User: An arginine sits on a strand of this target, a profilin from Caenogastropoda, near exposed methionine and lysine side chains. What makes a nanobody suit that surface?

Target: MLELMTWSEIVDNLRTEGNLSMAAIFDLDGEKMAATQGITISKSEVQSLLNSLQIPCTNIYSLYIGGSTVKCMRLDDRTLIGRAPNEVFVAHRSNDVLICAYTPIGNDSSCLGSVKTFALKLNMQAIPGAVATPSLI

Starting nanobody: QVQLVESGGGLVQAGGSLRLSCAASRSTYPIRLMGWYRQAPGKQRELVADIDIGGSTDYADSVKGRFTIARDNAKNTAYLQMNSLKPEDTAVYYCNAWILSEDAVSLWGQGTQVTVSS

Co-folded model of the target and the binder:
């Protein structure tokens, strides 16, 4: 007996299962689908994240995200890891959404792994309710 | 497997200096970012300084003008010169490195104690 989950319930599960500080999911136009409390990432900042993923770059660079400057490294065409003074930031593009997460310094690899695993589940539609949650935008 | 080996910590009086080094093994090149974080008892780990492969540096406000980070890319080694040390600089200092792999790998040293006596 499967029940549909809202995007808010899905993002709360990501935060809890990933042991993250905050998490958010945006569509590929940059509109917020859901976020945990404290996320202040703007639409234009999401668009900047998506654009930076399309540009092959091996250098460290800075983006302004959520009211602060984040030192970033592009890992592949879908994945960016960032460092603010007290937090790690991860952005990962699935087929249909951008997933953003914050975690305390020191949890870089576990945060990255949780976000990538979550994206695989969304892409395969393995998470109950994610498939049936229509875009209202 | 890349390993980070820290050295140079110890006990010093206020106003003194220490030089930390962090050597990465030669198994992985390039290391995109090297730096130090510190953690005092009961506090969260915080950035002290980092330096990228091109030599661009970043410092915490609390250490600007007193600490200098440098790296020797040929030796995969970063150095933190800590001058005008204060008791509030007392912490375990951890070397950190970002390397490019199939997943980002954030490697941490074992930590070195720096103690600044008043």

Model: That arginine is R83, numbering each chain sequentially rather than by an antibody scheme. The site spans the target's strand residues K71 to D76 and I81 to R83, loops around I60 and I105, and helical D108. All structures and outcomes here are unverified computed predictions, not measurements.

User: The first step is E102D in the nanobody's CDR3, where E102 grazes target K116. Is predicted binding up, down or flat?

Model: Flat. The shorter aspartate has no lasting contact, and the original touch probably contributes little. The starting design remains the current lead.

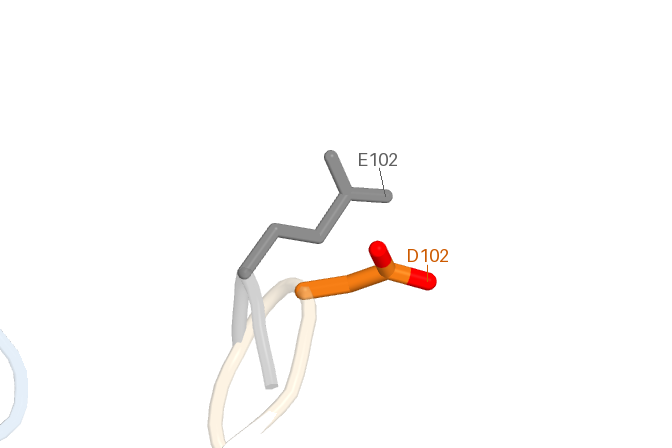
E102D, with no target residue near enough to draw; close-ups show old side chains in gray, new ones in orange and target residues in blue. Dashes in these pictures mark polar contacts in a single prediction; some don't hold up in repeat predictions, and the text doesn't count them.

User: In CDR2, D52 rests against target I60. Would you expect D52E to loosen the hold?

Model: No, the modelled hold is about the same. Glutamate also rests on I60, so its extra length seems to add nothing. D52 stays.

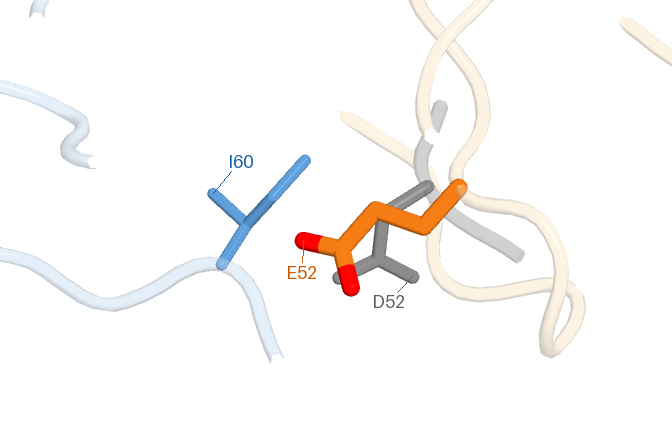
D52E beside target I60.

User: CDR3's I99 only brushes target M73. Is binding lost with I99L?

Model: No, it's predicted to be preserved. Leucine brushes M73 too, and although neighboring contacts shuffle, the two similar side chains appear interchangeable. I99 stays.

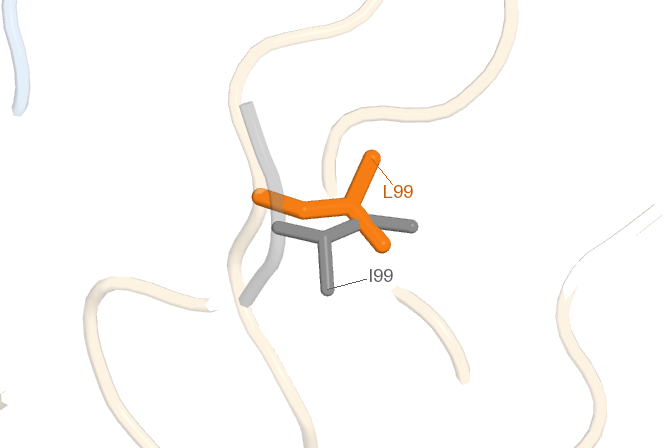
I99L, with no target residue close enough to show.

User: CDR1's R32 hydrogen-bonds to the target's T58 backbone and lies against M73. CDR3's S106 hydrogen-bonds to target R83 and D108. Would R32L with S106V count as affinity-maturing?

Model: Yes, predicted affinity improves, and the pair becomes the current lead. L32 nestles against target N59, I60 and M73, while V106 meets I81 and D108. The binder's W98 also picks up target K71 and C72. Nonpolar packing plausibly outweighs the lost hydrogen bonds, though neither mutation can be credited alone.

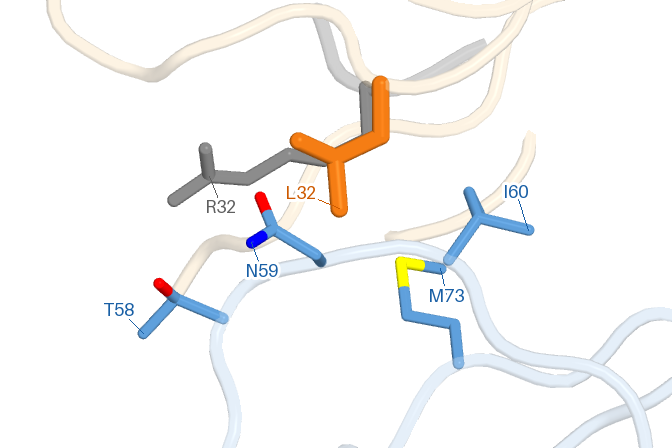
R32L with target T58, N59, I60 and M73.

User: W98 in CDR3 now spans target I60, K71, C72, M73, G82 and R83. After W98F, is modelled binding up, down or flat?

Model: Down. The pose shifts, and phenylalanine keeps M73, G82 and R83 but trades I60, K71 and C72 for I81 and V88. The smaller ring probably cannot bridge the same surface, so W98 stays.

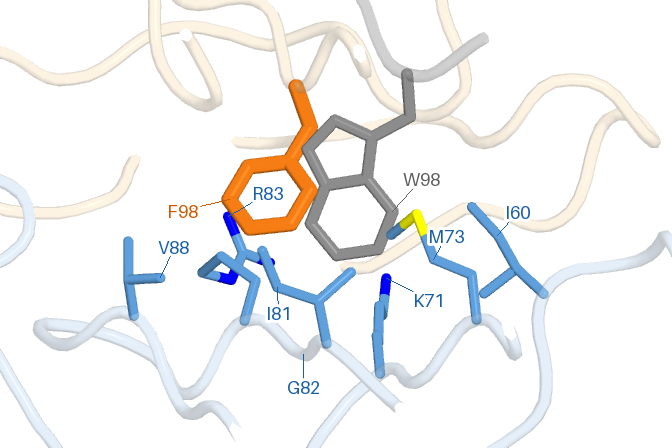
W98F among target I60, K71, M73, I81, G82, R83 and V88.

User: CDR3's L100 leans on target T58. Should L100Q loosen the hold?

Model: No, it's predicted to tighten it, and Q100 joins the current lead. Glutamine lies against target M73 and hydrogen-bonds to the R74 backbone. Its amide can satisfy an exposed backbone group as leucine cannot, which may explain the gain.

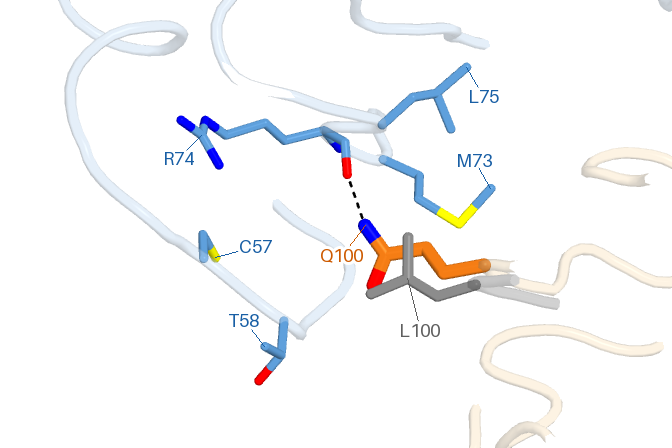
L100Q near target C57, T58, M73, R74 and L75.

User: D50 in CDR2 forms salt bridges with target K71 and R83. Is binding lost with D50A?

Model: Yes, computed binding declines. Alanine scarcely reaches R83, and the binder's Y37 loses its hydrogen bond to that arginine. The binder's D52 takes over pairing with K71, but apparently cannot replace an acid set between both positive charges. D50 stays.

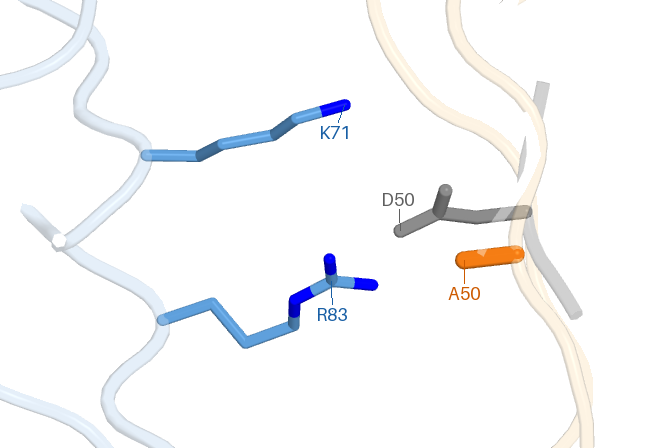
D50A with target K71 and R83.

User: In the current lead, V106 sits against target D108. Would V106N mature affinity?

Model: No, predicted affinity erodes sharply. Asparagine keeps that contact and adds a hydrogen bond to D108, while the binder's L47 loses R83. Burying a polar amide may cost more than the bond repays, though the contacts hardly explain so large a drop. V106 stays.

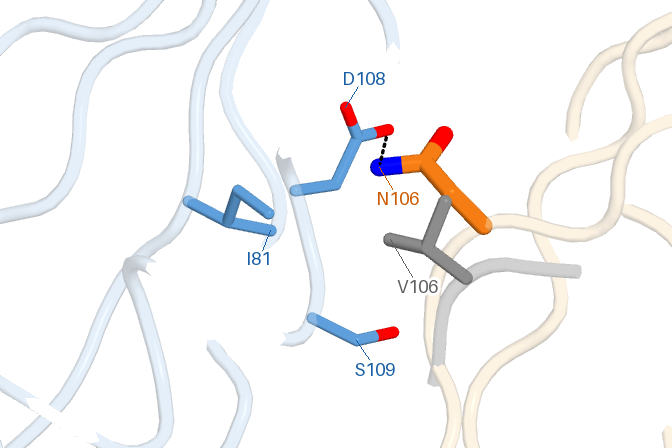
V106N near target I81, D108 and S109.

User: L32 touches target I60 and M73, and D50 pairs with K71 and R83. With L32P and D50R together, is predicted binding up, down or flat?

Model: Far down, and both are dropped. No reliable pose emerges, so there are no new contacts to read. Arginine would bring positive charge to an already positive patch, and proline could distort CDR1, but their effects cannot be separated.

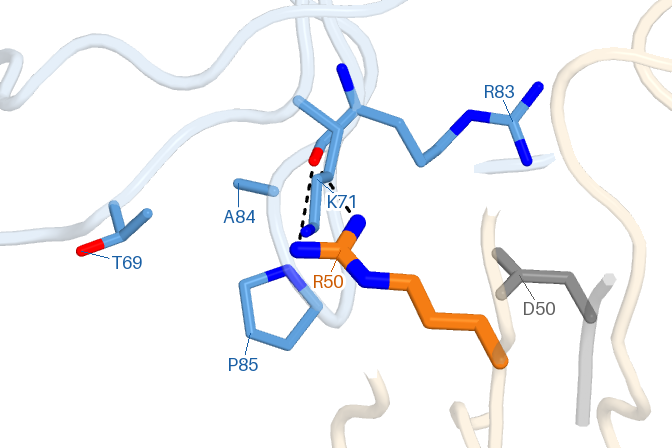
D50R with target T69, K71, R83, A84 and P85.

User: CDR3's A104 has no stable contact in the current lead. Would you expect A104G to loosen the hold?

Model: No, the modelled hold tightens, and G104 is carried forward. Its backbone hydrogen-bonds to the backbone of target L75, while the binder's V106 moves from D108 to I81 and Q100 settles on T58. Glycine's small size and flexibility probably let the loop lie against the strand.

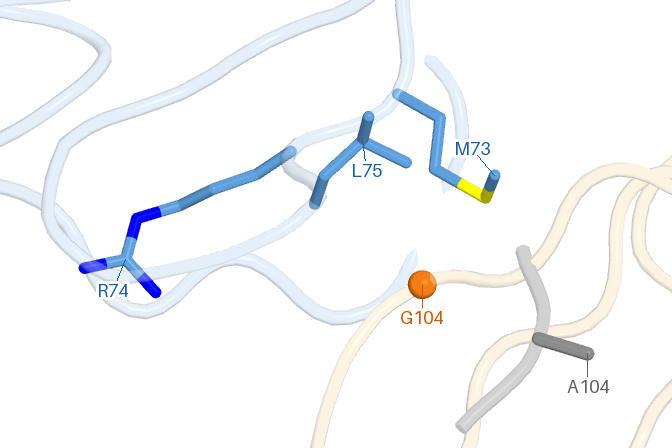
A104G by target M73, R74 and L75, with the old binder overlaid on the new pose.

User: W98 still covers the target from I60 across to R83, and Q100 touches T58. Is binding lost with W98G plus Q100I?

Model: Yes, predicted binding falls steeply, and the pair is discarded. G98 only skims target M73 and L75, I100 keeps T58, and the binder's G104 loses its backbone bond. Removing the large ring is the likelier cause, given the earlier W98F result, but this step doesn't isolate it.

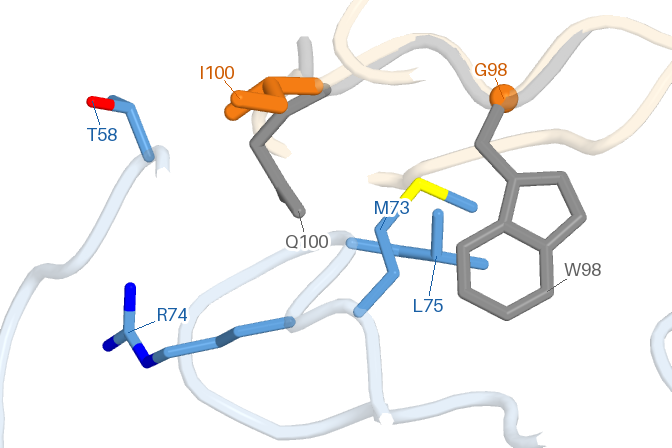
W98G and Q100I near target T58, M73, R74 and L75, with the old binder overlaid on the new pose.

User: With Q100 and G104 now in place and W98 covering that same patch, would W98F be affinity-maturing?

Model: No, computed affinity erodes again, this time severely. Phenylalanine keeps target I60, K71, M73, G82 and R83 but misses C72, and the binder's L32, Y37 and L47 lose N59, I105 and R83 respectively. Tryptophan's broader ring seems to help seat the surrounding interface, so it stays.

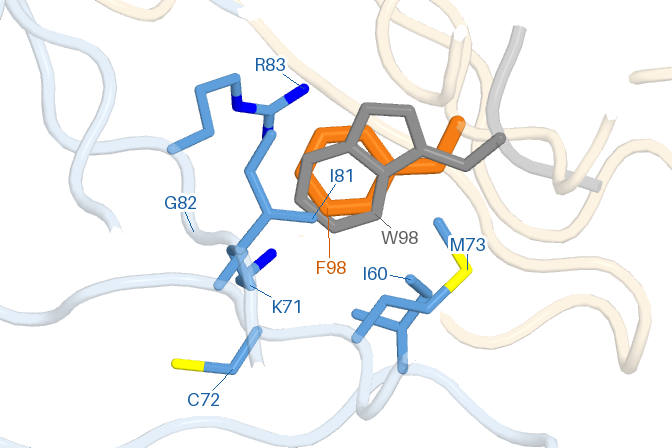
W98F among target I60, K71, C72, M73, I81, G82 and R83.

User: D52 has no persistent target contact in the current lead. After D52Y, is predicted binding up, down or flat?

Model: Down. Tyrosine reaches target I60 and K71, but the binder's L32 loses M73 and L33 loses K71. The ring may crowd CDR1 away from more useful contacts. D52 stays.

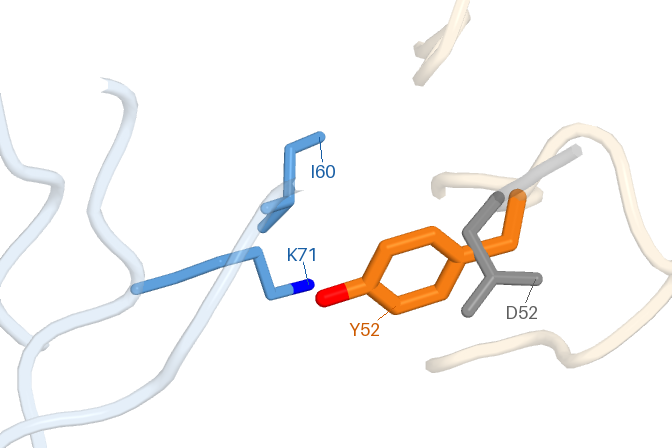
D52Y beside target I60 and K71.

User: With D52 still free and CDR2's D58 salt-bridged to target R83, would D52E plus D58Y loosen the hold?

Model: No, the predicted hold is essentially unchanged. E52 gains a salt bridge to target K71, while Y58 makes no lasting contact. One charge pair may offset the other, or both may matter little. Neither mutation is kept.

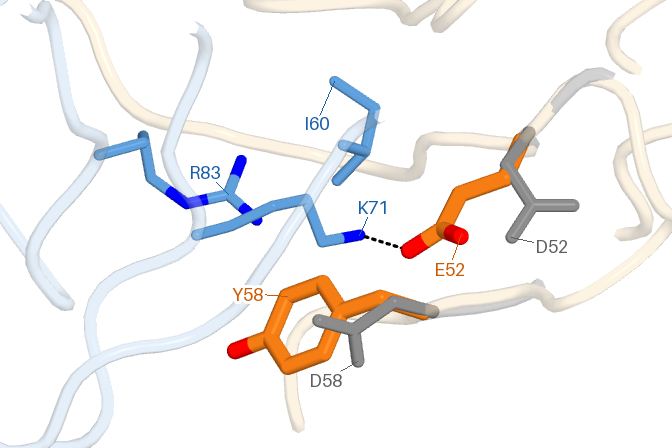
D52E and D58Y with target I60, K71 and R83.

User: L32 fits against target N59, I60 and M73. Is binding lost with L32F?

Model: Yes, modelled binding drops heavily. Phenylalanine keeps those contacts and adds target T58, but the binder's Q100 loses T58 and L33 loses K71. The ring probably displaces its neighbors, so L32 stays.

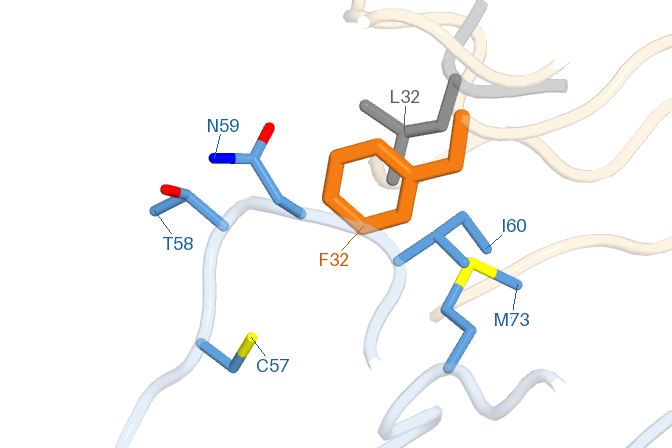
L32F with target C57, T58, N59, I60 and M73.

User: Which design comes out best overall?

Model: The one carrying R32L, L100Q, A104G and S106V. Its predicted binding is far better than the start's, and its interface is modelled with confidence.

Final nanobody: QVQLVESGGGLVQAGGSLRLSCAASRSTYPILLMGWYRQAPGKQRELVADIDIGGSTDYADSVKGRFTIARDNAKNTAYLQMNSLKPEDTAVYYCNAWIQSEDGVVLWGQGTQVTVSS

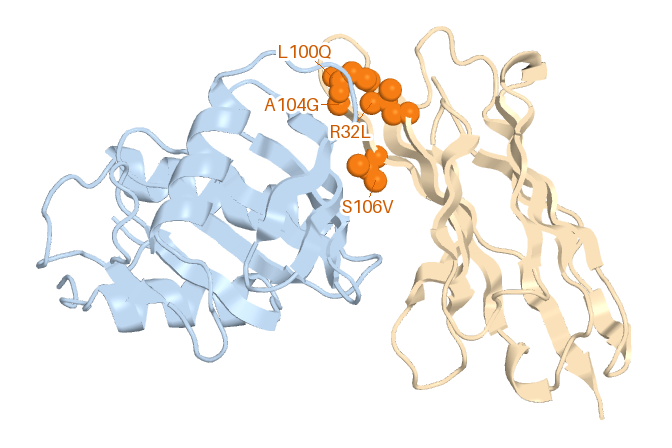
The final complex, with the target pale blue, the binder pale orange and side chains that differ from the start as orange spheres.

User: So what does this target want from a binder?

Model: The predictions favor tryptophan at binder position 98, spread over target I60, M73 and the neighboring strands, and an acid at 50 between target K71 and R83. They favor moderate nonpolar side chains on either side: leucine at 32 against N59, I60 and M73, and valine at 106 against I81. Glycine at 104 allows backbone pairing with target L75. Glutamine beats leucine at 100, although it ends up on target T58, so its earlier bond to R74 may not be the whole reason.

The binder's framework completes the modelled interface, with Y37 and L47 on target R83, and Y37, R45 and W108 around the I105 loop. Conservative swaps at binder positions 52, 99 and 102 change little.

The predictions argue against shrinking W98, removing the charge at 50, placing asparagine at 106, or fitting aromatic rings at 32 or 52. An added contact is a poor guide here when neighboring residues lose theirs.